# Designing a nanobody against SepF

The binder covers a patch of the cell division protein SepF, from a Candidatus Aenigmatarchaeota archaeon, where a helix lies beside strands and offers both hydrophobic and polar side chains.

Target: MGLLSDLFKGLKAEEDLMEVPEEGEERPRVNVRVEKLHDFVDVERISRLLKEGNIIFLKTAELQKKDLGEFQNSVQKLKRNCTQFGWDIVGLEEGYLILTPAFARIER

Starting nanobody: QVQLVESGGGLVQPGGSLRLSCAASGFTVSDYLMAWFRQAPGKEREGVSWLTILSGFTTYVDSVKDRFTISRHNANNTVYLQMNMLKPEDTAIYYCAAVNNPKNPYRPSAMQYWGQGTQVTVSS

Backbone model:
Amino acid sequence: MGLLSDLFKGLKAEEDLMEVPEEGEERPRVNVRVEKLHDFVDVERISRLLKEGNIIFLKTAELQKKDLGEFQNSVQKLKRNCTQFGWDIVGLEEGYLILTPAFARIER
Amino acid sequence: QVQLVESGGGLVQPGGSLRLSCAASGFTVSDYLMAWFRQAPGKEREGVSWLTILSGFTTYVDSVKDRFTISRHNANNTVYLQMNMLKPEDTAIYYCAAVNNPKNPYRPSAMQYWGQGTQVTVSS
Repeated sequence: MGLLSDLFKGLKAEEDLMEVPEEGEERPRVNVRVEKLHDFVDVERISRLLKEGNIIFLKTAELQKKDLGEFQNSVQKLKRNCTQFGWDIVGLEEGYLILTPAFARIER
Repeated sequence: QVQLVESGGGLVQPGGSLRLSCAASGFTVSDYLMAWFRQAPGKEREGVSWLTILSGFTTYVDSVKDRFTISRHNANNTVYLQMNMLKPEDTAIYYCAAVNNPKNPYRPSAMQYWGQGTQVTVSS
């Protein structure tokens, strides 16, 4: 029976539970990121940013012009992810998309 | 059980207008890339217009740009092609087509479903 070992584990666990937000954060910030969709692989990166709670303005015009099929497949995967995680997505003028995390909704 | 049914073709004078309709059943048009293709006599079938699953994301071949408009009406599961300022070279059979996961949607071989076609004739 290792009392010191148990105490050490408790201190480590307590340390993890006692993590406090950095000083200077008066309220949670929501970042709005301007991103570019270069290819289908970027869908994973954009999805990760949404999981982290970012609002995304996504530039897609270059991909749409370059490869309509890859654009369609990428947006389709993004839409499926939005359904799965409760995100939202809408197309804008000039080949932009807005994507929002679960706490936000796009009014239509 | 998927079906695409085109309508609205006909004979029209140069400079005239027609609106083609593509009524879809067996799938939801907003889940697919929808396209119009055309085939003139003696020519290969060629793409005209594409509408992605996101509203407002459309593509046109240069020869019809600013004259043709593809659109979608989700409530009746129908895609439209508004054709204005028609020219004799627009004379063709027009086909509605659909694909879910396109590799190269400009090519007819990329399409998964096809309509029967509707004839458009532009002539005096």

Numbering is sequential along each chain, without an antibody scheme. All structures and outcomes here come from computation, not measurement.

Initially, the binder's CDR1 and CDR3 loops face the target's helix around Leu68, Gln72 and Gln76, while CDR2 also reaches strand residues such as Leu97. Each mutant is built from, and compared with, the running best.

## 1. What do F57T and N101D do together?

Prediction: Binding is weaker, and the starting design stays.

In CDR2, Phe57 covers the target's Phe71, Gly91, Gly95 and Leu97; in CDR3, Asn101 only grazes the helix. The mutant cannot be placed reliably. Losing the aromatic ring may cost hydrophobic contact, but the added charge could also matter.

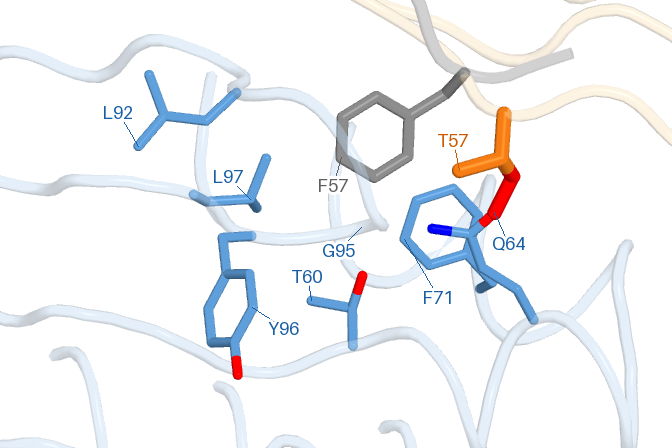
F57T near target Phe71, Gly95 and Leu97, with the old side chain gray, the new one orange and target residues blue. Dashes in these pictures mark polar contacts in a single prediction; the discussion ignores those that don't recur across predictions.

## 2. How does L54V in CDR2 fare?

Prediction: It ranks worse.

Leu54 rests against the target's Val75 and Leu97, bridging helix and strand. With valine, the binder's position becomes uncertain. Valine is equally nonpolar but one carbon shorter, so it may lack the reach.

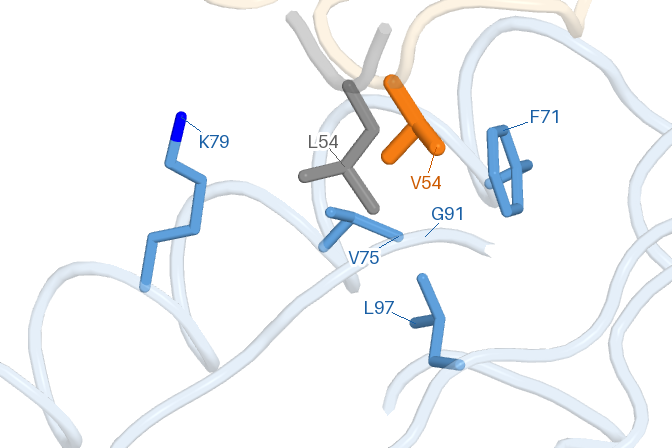
L54V near target Val75 and Leu97.

## 3. What follows from T52N with N101E?

Prediction: The modelled interface deteriorates sharply.

Thr52 in CDR2 touches the target's Phe71, and Asn101 hardly engages. No dependable arrangement emerges for the mutant. Asparagine may be too polar beside that ring, though the glutamate's effect cannot be separated.

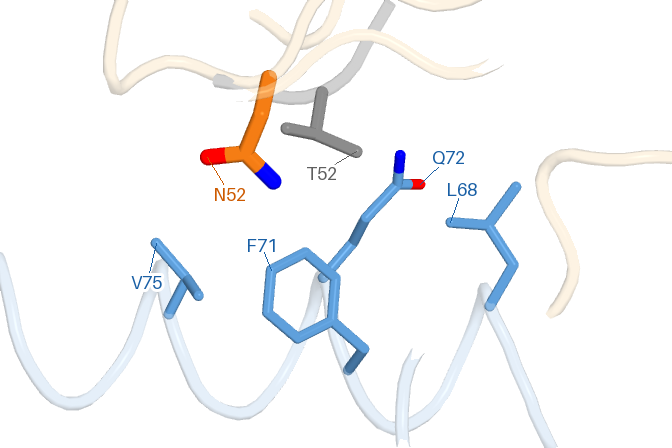
T52N near target Leu68 and Phe71.

## 4. What happens with F57Y and N101T?

Prediction: Binding is stronger, and both mutations enter the running best.

Tyr57 leaves the phenylalanine's site for the target's Gln64 and Leu68, perhaps because its hydroxyl prefers more polar surroundings. Thr101 settles against target Asn73. The binder's Asp31 also gains a salt bridge to target Lys79, and its Thr52 reaches Leu68. Neither mutation can be credited alone.

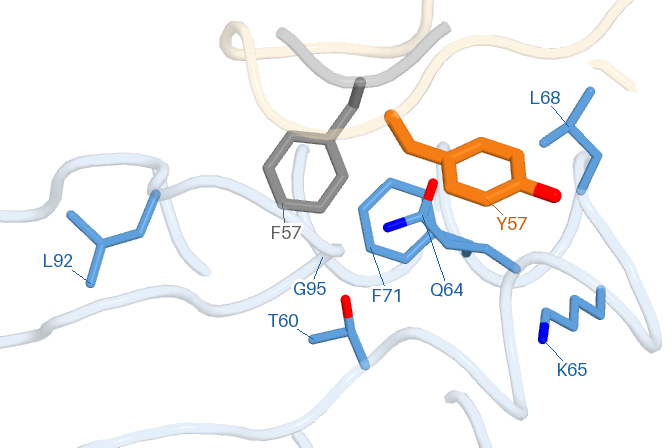
F57Y near target Gln64, Leu68 and Phe71.

## 5. How do T52A and I53P fare in CDR2?

Prediction: The pair ranks far worse.

Thr52 contacts the target's Leu68 and Phe71. Ile53 lies along target Phe71, Gln72, Val75, Gln76 and Lys79, with a backbone hydrogen bond to Gln72. The mutant has no trustworthy placement. Alanine offers less surface, while proline lacks a backbone NH and constrains the loop; either could be responsible.

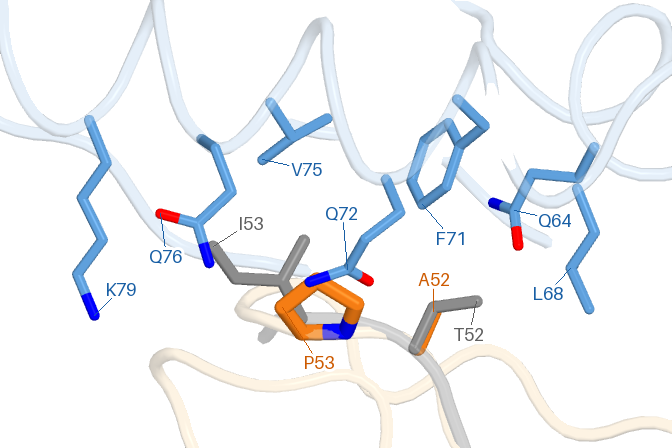
I53P and T52A, laid onto the earlier design's pose, near target Phe71, Gln72 and Val75.

## 6. What do I53V and Y57D do to CDR2?

Prediction: They are expected to reduce affinity greatly.

Val53 retains only the target's Gln72 and Val75. Asp57 hydrogen-bonds to target Gln64 and the Gly95 backbone but gives up Leu68, as does the binder's Thr52. The new polar bonds apparently cannot repay the lost packing.

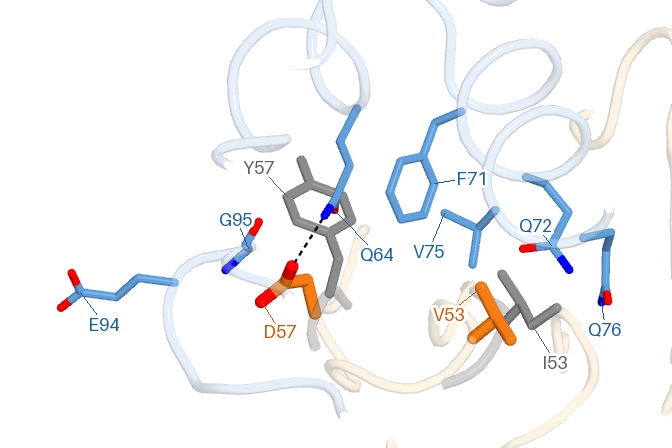
I53V and Y57D near target Gln64, Gln72, Val75 and Gly95.

## 7. What comes of S55T with P102T?

Prediction: The modelled interface improves, and both mutations carry forward.

In CDR2, Ser55 only brushes the target's Gly91. Thr55 hydrogen-bonds to target Gln64 and meets Phe71, Gly95 and Leu97, a mixed site that plausibly suits a hydroxyl paired with a methyl. In CDR3, Thr102 keeps proline's backbone bond to target Asn73 but loses its contact with Gln72. The contacts point to Thr55, although no mutant isolates it.

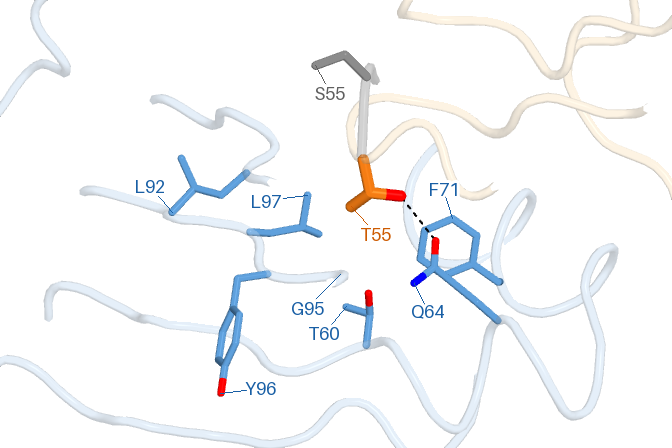
S55T near target Gln64, Phe71, Gly95 and Leu97.

## 8. How do L54F and N100F fare?

Prediction: Binding is weaker.

Phe54 meets the same target residues as leucine: Val75, Lys79, Ile89 and Leu97. In CDR3, Phe100 preserves asparagine's contacts with target Gln72 and Gln76. However, the binder's Thr52 loses a hydrogen bond to Gln64 and its Thr55 leaves Phe71, so the added bulk may displace neighbours.

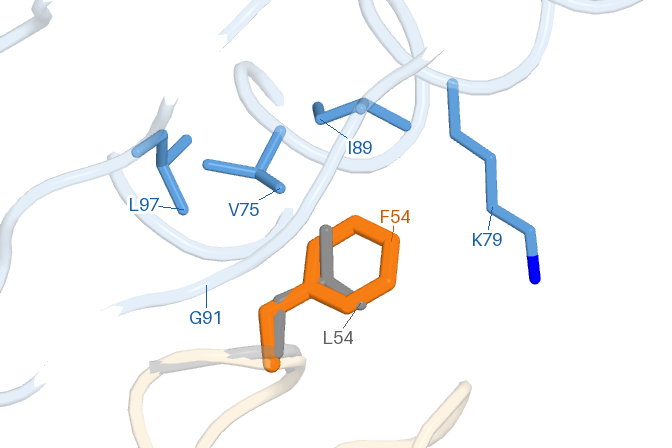
L54F near target Val75, Lys79, Ile89 and Leu97.

## 9. What does I53T do?

Prediction: This mutation is expected to reduce affinity.

Thr53 adds hydrogen bonds to the target's Gln72 and Gln76, yet of isoleucine's broad packing only Val75 remains. The binder's Tyr57 also loses target Lys65. Nonpolar coverage seems more valuable here than bonds to glutamines that water could satisfy.

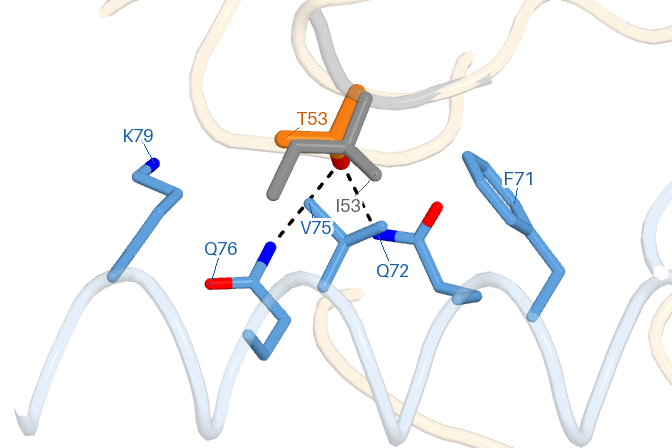
I53T near target Gln72, Val75 and Gln76.

## 10. What happens with L33F and V99L?

Prediction: The modelled interface deteriorates markedly.

In CDR1, Phe33 touches the target's Leu68 and Gln72 as leucine does; in CDR3, Leu99 remains as marginal as valine. The binder's Thr101 and Thr102 gain contacts, but its Asp31, Thr52 and Ile53 lose ones with target Gln76, Leu68 and Phe71, respectively. The larger side chains may shift the binder along the helix.

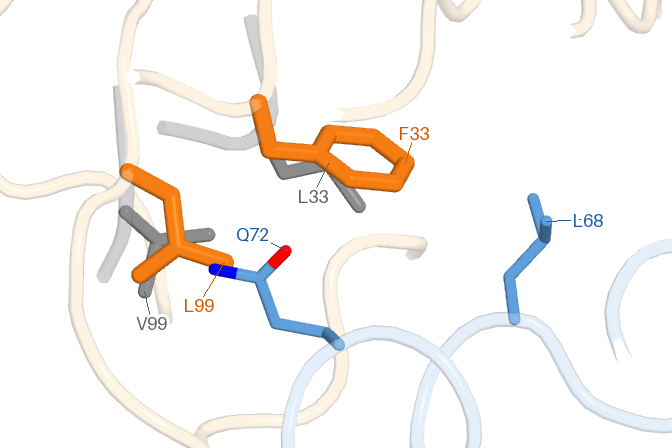
L33F and V99L near target Leu68 and Gln72.

## 11. How does N100K in CDR3 fare?

Prediction: Binding is much stronger, making this the running best.

Lys100 keeps asparagine's backbone bond to the target's Gln72 and its contact with Gln76, and adds a backbone bond to Gln76. The binder's Thr52 and Ile53 lose some contacts. Lysine's flexible chain may let the loop seat better, but no new salt bridge appears, and the contacts do not explain so large a gain.

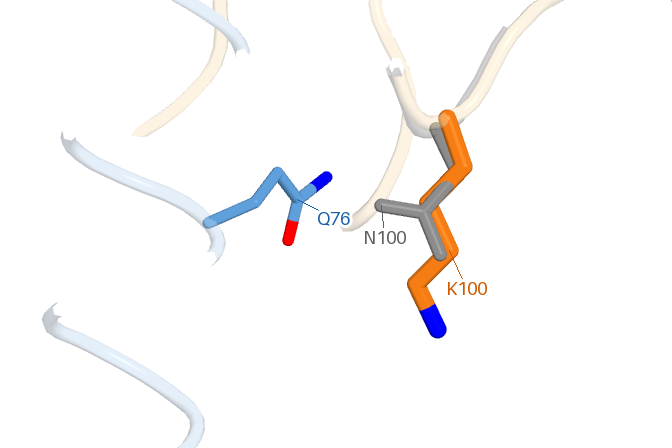
N100K beside target Gln76.

## 12. What follows from K100F?

Prediction: It ranks far worse.

Phe100 still leans on the target's Gln76 but loses the backbone bond to it, while the binder's Ile53 regains one to Gln72. Asparagine also lacks that Gln76 bond just before lysine replaces it, suggesting that lysine helps by positioning the backbone.

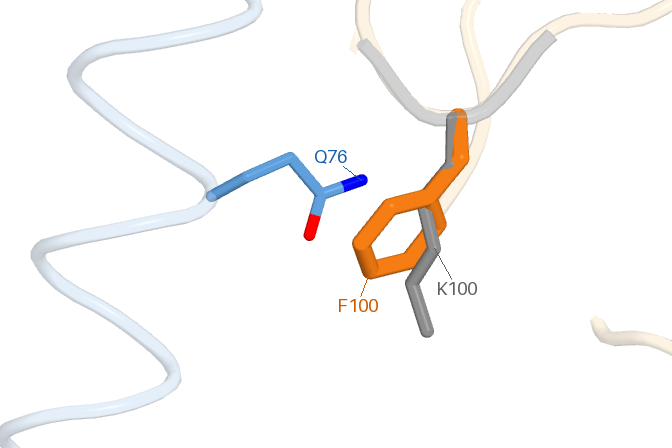
K100F beside target Gln76.

## 13. What does L54T do?

Prediction: A large reduction in affinity is expected.

Leu54 sits among the target's Val75, Lys79, Ile89 and Leu97; with threonine, no convincing complex is modelled. Like valine, threonine is short and branches near the backbone, and it also brings a hydroxyl to a largely hydrophobic site.

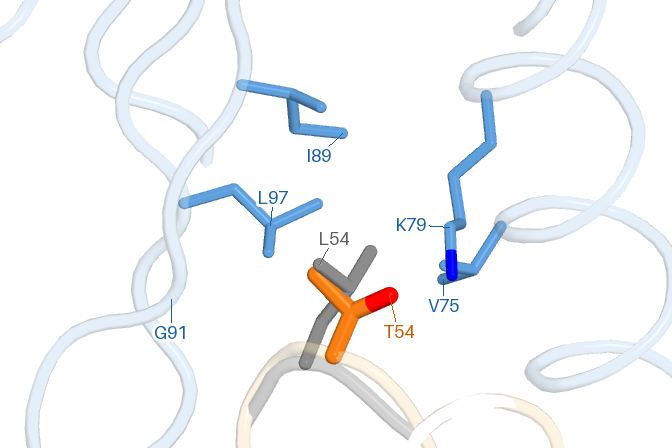
L54T near target Val75, Ile89 and Leu97.

## 14. How does L33I in CDR1 fare?

Prediction: Binding is much weaker.

Ile33 still meets the target's Leu68 and Gln72, but the binder's Lys100 loses its backbone bond to Gln76. Moving the branch point may disturb CDR3, although the contacts only partly explain the drop.

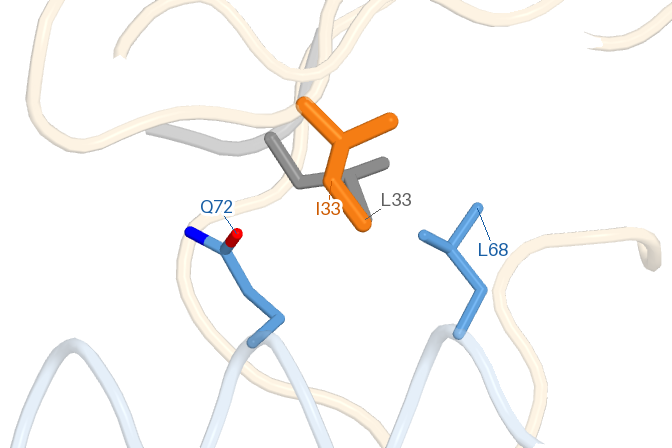
L33I near target Leu68 and Gln72.

## 15. What comes of Y57W with T101V?

Prediction: The mutant ranks worse.

Trp57 keeps the target's Gln64 and Lys65 and adds Ala61 and Gly95, but abandons Leu68. Val101 matches threonine's contacts with target Asn73 and Gln76. The binder's Thr52 regains its Gln64 bond, while its Thr55 loses Phe71. The bigger ring may fit less well, though the lost hydroxyl at 101 could contribute.

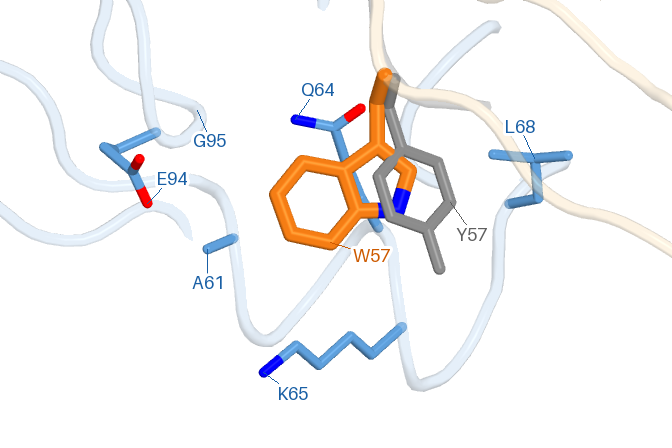
Y57W near target Ala61, Gln64, Lys65 and Leu68.

## 16. What happens with T55Y?

Prediction: The modelled interface deteriorates severely.

Tyr55 lies against the target's Gly91, Leu92 and Glu93, surrendering threonine's Gln64 bond and hydrophobic contacts. Despite new contacts elsewhere, the binder's Leu54, Tyr57 and Lys100 lose target Leu97, Leu68 and the Gln76 bond, respectively. Tyrosine appears too large for threonine's niche.

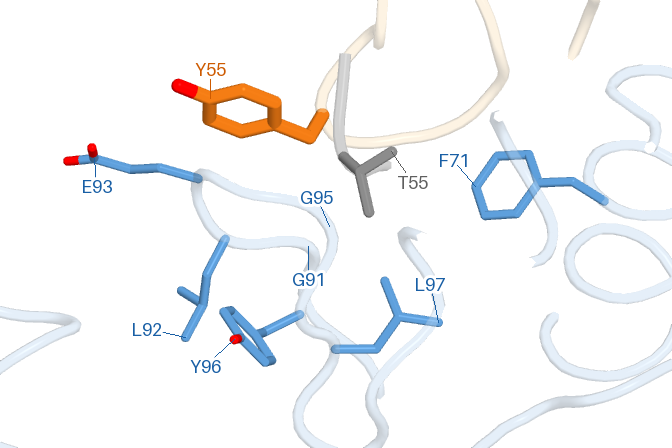
T55Y near target Gly91, Leu92 and Glu93.

## What does this target want?

The overall best is mutant 11, carrying S55T, F57Y, N100K, N101T and P102T. It ranks far better than the start, with a confidently modelled interface.

Final nanobody: QVQLVESGGGLVQPGGSLRLSCAASGFTVSDYLMAWFRQAPGKEREGVSWLTILTGYTTYVDSVKDRFTISRHNANNTVYLQMNMLKPEDTAIYYCAAVKTTKNPYRPSAMQYWGQGTQVTVSS

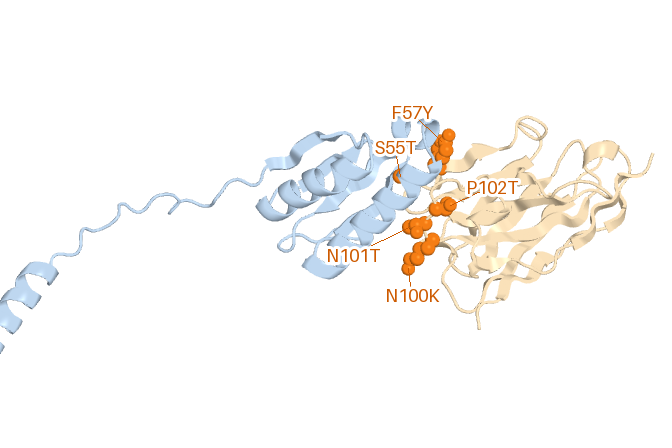
The final complex, with the target pale blue, the binder pale orange and side chains differing from the start as orange spheres.

The predictions favor closely fitted aliphatic side chains on the binder: Leu33 against target Leu68 and Gln72, Ile53 along the helix, and Leu54 between Val75, Ile89 and Leu97. They favor small Thr55 between target Gln64 and Phe71, and Tyr57 over Gln64, Lys65 and Leu68, which the binder's Trp50, Thr52, Pro105 and Tyr106 also cover.

Along the helix's polar residues, they favor the binder's Lys100, whose backbone bonds to target Gln72 and Gln76. Its Thr101 and Thr102 meet target Asn73, and its Asp31 pairs with Lys79, though their individual worth is untested.

The predictions argue against shortening Leu54, rebranching Leu33, placing large rings at binder positions 55 or 100, and trading hydrophobic coverage for extra hydrogen bonds.